# Mutating a nanobody against a SnoaL-like protein

The target was a SnoaL-like domain-containing protein from Roseobacteraceae, possibly a single domain of it: MLDKPDTAAPAEMLTRRFLEALFAGDMGQVLDMVAPDAVFIPARREASAANPLFGTYSGPEGAALFFGRFGDLFTPERFDIAAGVGDARRACLFGRLRHIVRATGKTFASDWALVTEWQGGKLVLYHFYEDTAALAEAMSA

The starting nanobody was: QVQLQESGGGLVQAGGSLRLSCAVSGISASKIDTYWYRQAPGKQRELVAIILNTGVIAYADSAKGRFTISRDNTKNTVYLQMDNLKPEDTAVYYCNARKGLGSYWGQGTQVTVSS

Co-folded model of the target and the binder:
Amino acid sequence: MLDKPDTAAPAEMLTRRFLEALFAGDMGQVLDMVAPDAVFIPARREASAANPLFGTYSGPEGAALFFGRFGDLFTPERFDIAAGVGDARRACLFGRLRHIVRATGKTFASDWALVTEWQGGKLVLYHFYEDTAALAEAMSA
Amino acid sequence: QVQLQESGGGLVQAGGSLRLSCAVSGISASKIDTYWYRQAPGKQRELVAIILNTGVIAYADSAKGRFTISRDNTKNTVYLQMDNLKPEDTAVYYCNARKGLGSYWGQGTQVTVSS
């Protein structure tokens, strides 16, 4: 039996570095961590006219569009990471958030979870989970 | 501090071209991420194109194949070249600069495409 240990950092630590770069607004560092075929999913995989962020985004170009649209829709107020778990390839971090929806001025508050997968030190999956009922209400006039 | 000024808008016939400029002051354009948005009357503002400080470029589907974003560091200006313009491209175009958590907007420039 031939076992090779993973040489990549644990996925939880990589995810925290990714979020740290994102919180700092360092999109260059963020995209350096993104695999060419990475997949980014906000709460919903399918596109929505009601929420332009929803859908599935691919690669560094997709990541740039995804986070660019996020910044257009929301003013972040709080993003607390309560805890995380993971192994060499996958992680799940979770916590609480509060954002202001720019179009309505309403507060969106939610528990959240972020599932990531990593390969060769590059992010291949970013799937964010949140309370979409609360989000829909905050986005309604 | 950081200030943005759009120019280059105007009236053009369908099929024509315009080059929009976003002149950046207060910081080097090479150190910011620059976004072009547009807003048509009665519609929500939509993202058109992105150029990051690293040179990474992204386009929304509505812009791909017709619009080209670029940056000239010697003039501290970001451009949006718009070709094969259509009446549905009629909108106010805005540039937006982001550095870290900072976000700065220009006043916008009107583009009107006649049929």

The site was a mostly helical surface formed by target residues F23 to L31 and P60 to D72, with a nearby loop carrying P52. It combined hydrophobic side chains (M27, L31, L65), small residues that leave the backbone accessible (G28, A64, G68, G71) and two acids (E61, D72).

In the starting model, the nanobody's CDR2 covered the hydrophobic part: I50 lay against target A64 and L65, L52 against M27 and L31, V56 against L31, and A58 against E61. From the framework, L47 met target L65, while Y37 rested on target D72 and R45 formed a salt bridge with it.

Residues are numbered sequentially along each chain, without an antibody numbering scheme. Every mutation was made in the nanobody, on the best design so far, called the parent. All structures and outcomes here are a model's predictions, plausible but untested by experiment.

## 1. D33P+T54I

D33P+T54I scored far below the starting design. Binder D33, in CDR1, had only grazed target M27, and T54, in CDR2, had done the same to target G28. The variant could not be placed reliably on the target. Proline may have distorted the backbone, but its effect could not be separated from that of isoleucine.

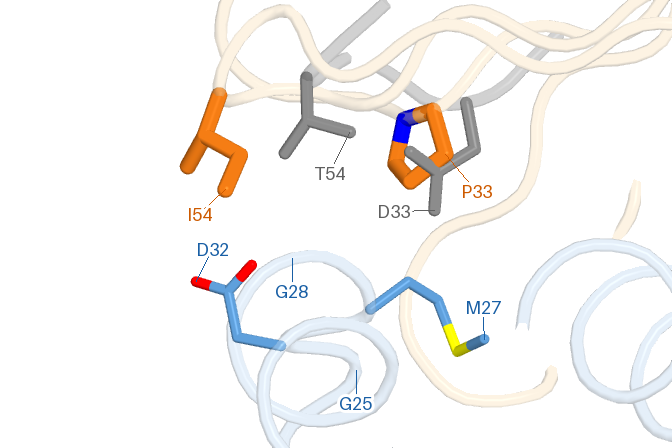
D33P+T54I near target G25, M27, G28 and D32, with old side chains in gray, new ones in orange and target residues in blue. In every panel, a dashed line is a polar contact in that particular model; a bond that most other predictions lack is treated as absent in the text.

## 2. T54H+A58I

The calculation strongly disfavored T54H+A58I and gave no dependable binding geometry. In the parent, the small A58 sat directly against target E61, while T54 skimmed target G28. Both replacements added bulk, so crowding at either position was a plausible cause.

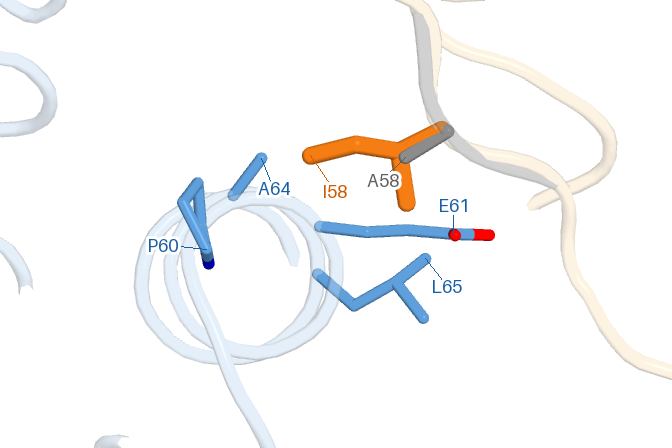
A58I laid onto the parent's pose, beside target P60, E61, A64 and L65.

## 3. D33E

D33E alone underperformed the parent by a wide margin in silico. It kept the charge and added just one methylene, yet the model no longer settled on a complex. The aspartate's faint contact with target M27 did not explain such sensitivity, though there may have been little room for a longer acid.

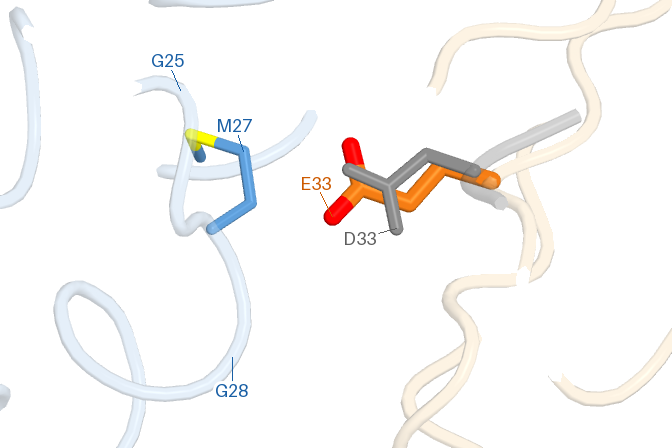
D33E with target G25, M27 and G28.

## 4. N53S

N53S scored above the parent and was carried forward. Neither asparagine nor serine made a persistent contact with the target, so the interface offered no direct explanation. The serine may have suited the CDR2 turn, next to L52 and its hydrophobic contacts.

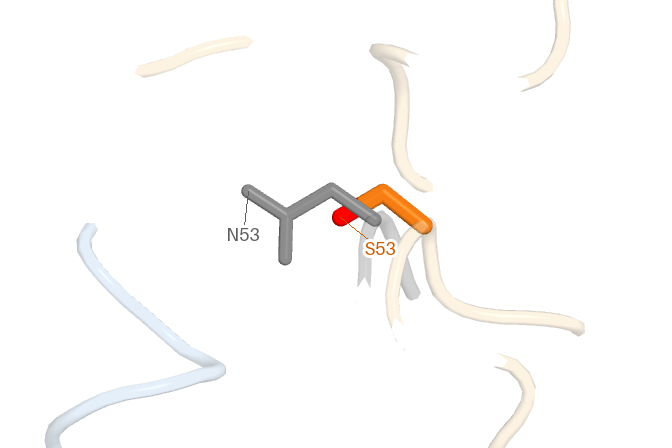
N53S, with no target residue close enough to be drawn.

## 5. R98W

R98W fell far below the new parent. R98, in CDR3, had donated a hydrogen bond to the backbone of target G68, and with tryptophan the nanobody's placement became uncertain. A long, flexible arginine can reach a carbonyl left exposed by glycine, which a rigid indole probably could not do from the same position.

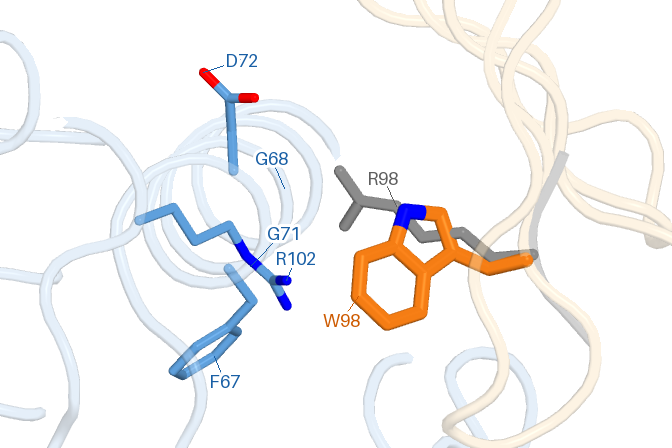
R98W superimposed on the parent's pose, with target F67, G68, G71, D72 and R102.

## 6. S28A+K31R

S28A+K31R scored about level with the parent and was not kept. Neither CDR1 position engaged the target consistently before or after, as might be expected for mild changes outside the interface.

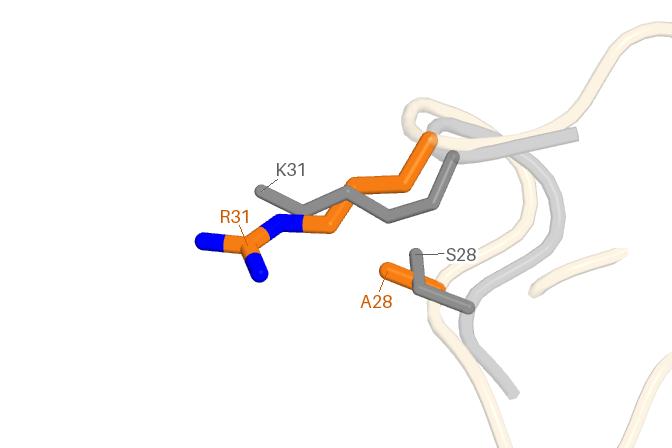
S28A+K31R, with no target residue near enough to show.

## 7. A58T+R98S

A58T+R98S was heavily disfavored by the calculation. In the parent, A58 lay against target E61 and L65, and R98 bonded to the backbone of target G68. The variant yielded no trustworthy complex. Serine was probably too short to keep that bond, and threonine may have crowded the helix; either could have been responsible.

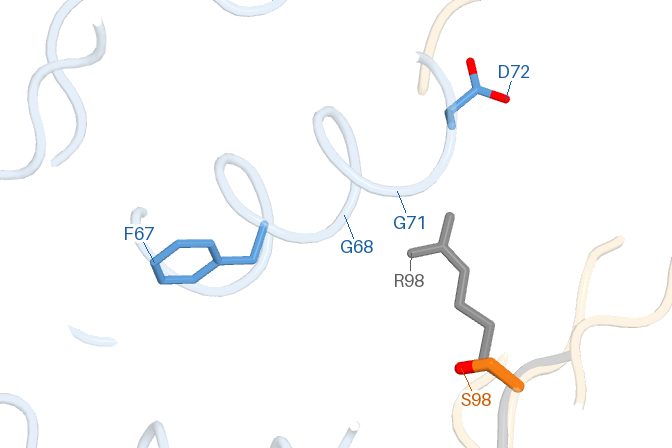
R98S laid onto the parent's pose, near target F67, G68, G71 and D72.

## 8. T54N+V56F

T54N+V56F far outperformed the parent in silico, and both mutations joined N53S in the new parent. Where valine had reached only target L31, F56 spanned L31, P60 and E61, linking the two helical segments of the site. N54 brushed target G28 just as threonine had. Elsewhere, binder R98 gained packing against target G71, while binder A58 and L101 lost theirs against target L65 and A24, respectively.

A flat aromatic ring is well suited to a surface of leucine, proline and the aliphatic stem of glutamate. The contacts therefore suggested F56 as the source of the gain, although the two mutations were not introduced separately.

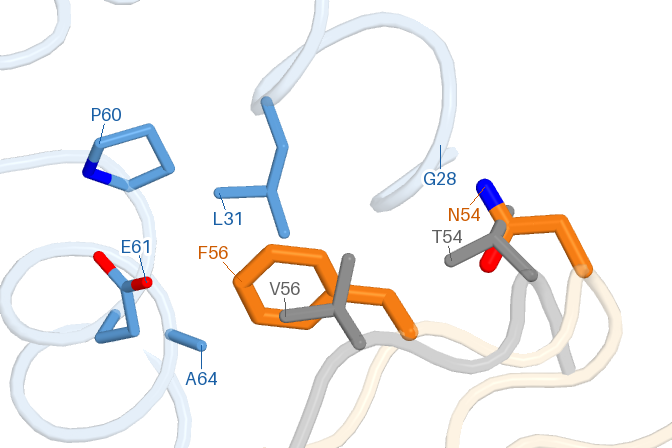
T54N+V56F with target G28, L31, P60, E61 and A64.

## 9. F56I

F56I scored far below its parent. Like the original valine, isoleucine met only target L31, giving up P60 and E61, and binder Y35 also lost its packing against target G68. This single mutation showed that the model depended on F56, and suggested that hydrophobicity without the ring's reach was insufficient.

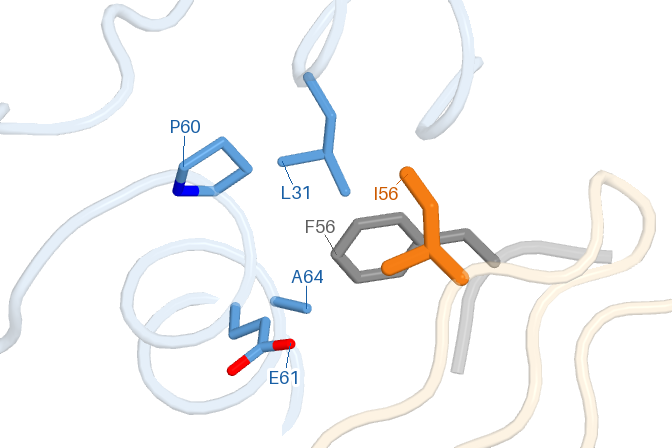
F56I beside target L31, P60, E61 and A64.

## 10. N54R

The calculation was essentially indifferent to N54R, so N54 stayed. Arginine made fuller contact with target G28 and added a salt bridge to target D32. An ion pair at the edge of an interface often repays little more than the cost of desolvating and ordering the side chains, which may have been the case here.

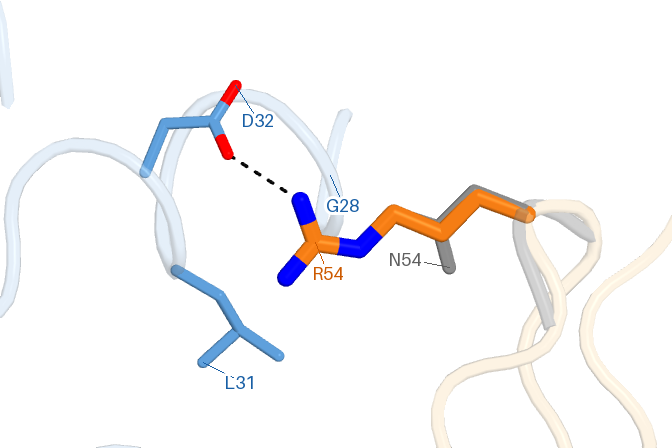
N54R with target G28, L31 and D32.

## 11. Y59L

Y59L came out on a par with the parent and was not adopted. Tyrosine and leucine both made only glancing contact with target L65. The neighboring binder A58 regained its packing against L65, with no evident benefit.

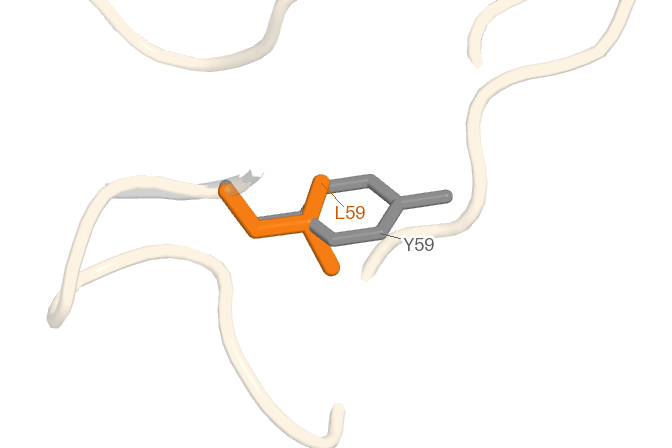
Y59L, with no target residue within drawing range.

## 12. D33W+L52Y

D33W+L52Y underperformed severely in silico, leaving no well-defined complex. Binder L52 had nestled against target M27 and L31, with D33 at the fringe of target G25 and M27. Two large aromatics converging on M27 could have overfilled that space, though losing D33 might have been enough, given the result for D33E.

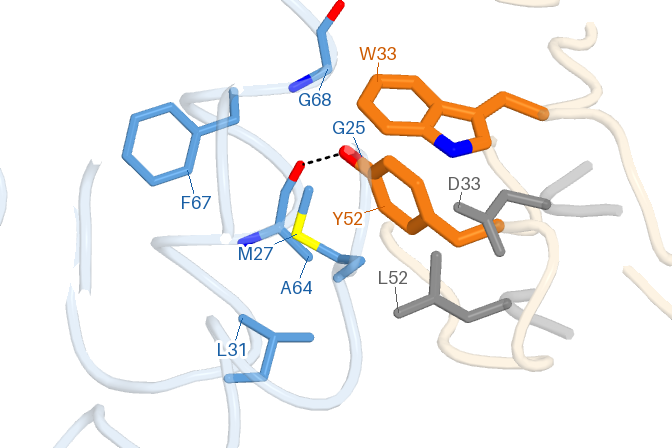
D33W+L52Y among target G25, M27, L31, A64, F67 and G68.

## 13. F56L+I57H

F56L+I57H scored far below the parent. L56 kept target L31 and E61 but lost P60, while position 57 remained in marginal contact with E61. Three other binder residues lost packing: Y35 against target G68, L52 against M27 and R98 against G71. Only A58 gained, against target L65. The resemblance to F56I suggested that removing the ring loosened the wider interface, although H57 may have contributed.

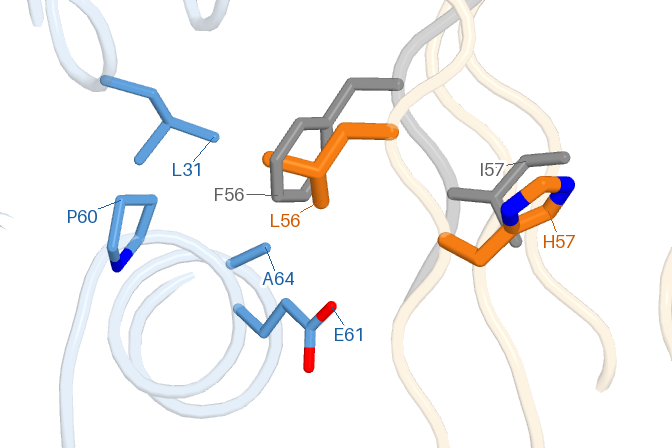
F56L+I57H beside target L31, P60, E61 and A64.

## 14. A29S+L101I

A29S+L101I made no appreciable difference in silico, and the parent was retained. Position 29 had no lasting target contact in either form. In CDR3, L101 had lightly touched target F23, A24 and G25, and isoleucine did likewise with the first two, so little changed at the interface.

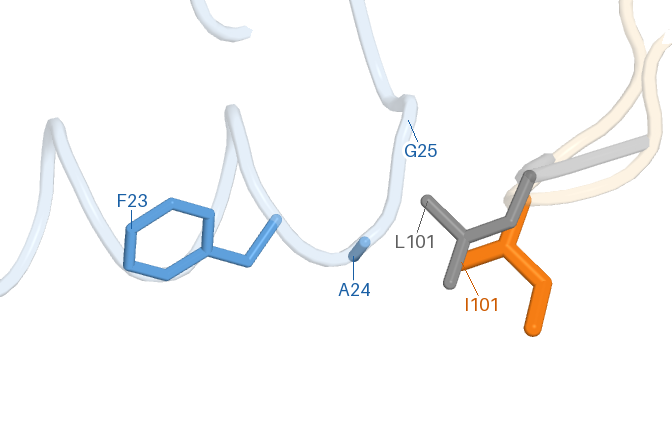
L101I near target F23, A24 and G25.

## 15. D33N+F56Y

D33N+F56Y was strongly disfavored by the calculation. The contacts did not account for this: N33 grazed target G25 and M27 as aspartate had, and Y56 kept L31, P60 and E61 while adding a hydrogen bond to the E61 backbone. The cost may have come from removing the charge at position 33, from partly burying a hydroxyl at position 56, or from both.

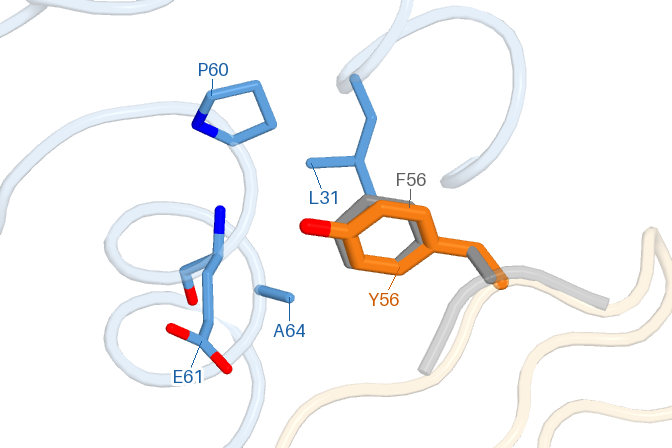
F56Y with target L31, P60, E61 and A64.

## 16. Y59L+L101Y

Y59L+L101Y scored below the parent and was dropped. Both positions had been peripheral, and both gained contacts. Y101 lay against target F23 and hydrogen-bonded to its backbone, L59 made a backbone hydrogen bond to target E61, and binder A58 again met target L65. Since Y59L alone had been neutral, the decline probably came from L101Y or the combination, for reasons the contacts did not reveal.

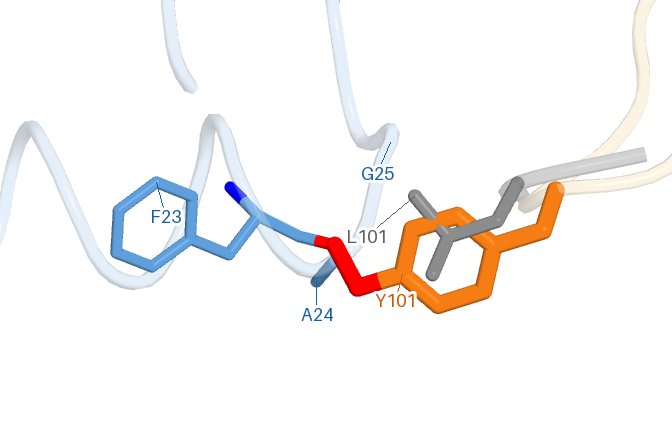
L101Y beside target F23, A24 and G25.

## The best design

The best design was variant 8, carrying N53S+T54N+V56F. It scored far above the starting nanobody, and its interface was predicted with confidence.

Its sequence was: QVQLQESGGGLVQAGGSLRLSCAVSGISASKIDTYWYRQAPGKQRELVAIILSNGFIAYADSAKGRFTISRDNTKNTVYLQMDNLKPEDTAVYYCNARKGLGSYWGQGTQVTVSS

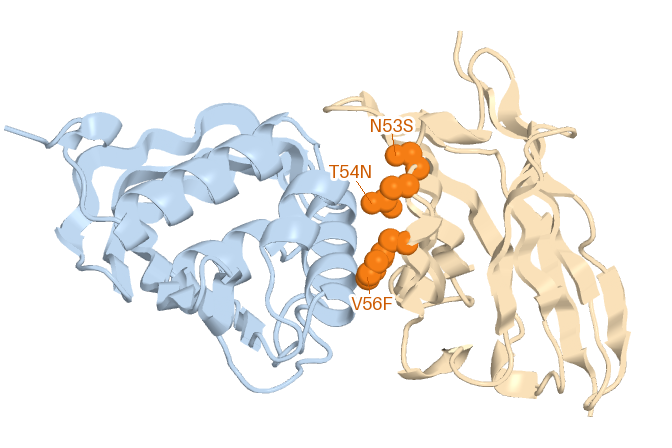
The whole final complex, with the target in pale blue, the nanobody in pale orange and the side chains that differ from the start as orange spheres.

## What this target wants from a binder

The predictions favored a hydrophobic CDR2, with phenylalanine at binder position 56 spanning target L31, P60 and E61. Beside it, the aliphatic L52 and I50 covered target M27, L31, A64 and L65, and a small alanine at 58 fitted against E61. Serine was preferred to asparagine at 53, despite making no stable contact.

Farther along the target helix, binder Y37 and R98 hydrogen-bonded to the G68 backbone, with Y35 and L47 packed around it. Binder R45 paired with target D72, which Y37 and W105 also contacted, and Q44 met target P52. Of these binder residues only R98 was mutated, and the results favored keeping arginine.

The calculation argued against an aliphatic residue at 56 and against replacing D33, even with glutamate. Larger residues at 52 and 58, and tyrosine at 56 or 101, also appeared in disfavored variants, though always with a second mutation. Extra salt bridges and hydrogen bonds brought no predicted gain in the variants that made them; the model's clearest preference was for a close nonpolar fit around target L31 and P60.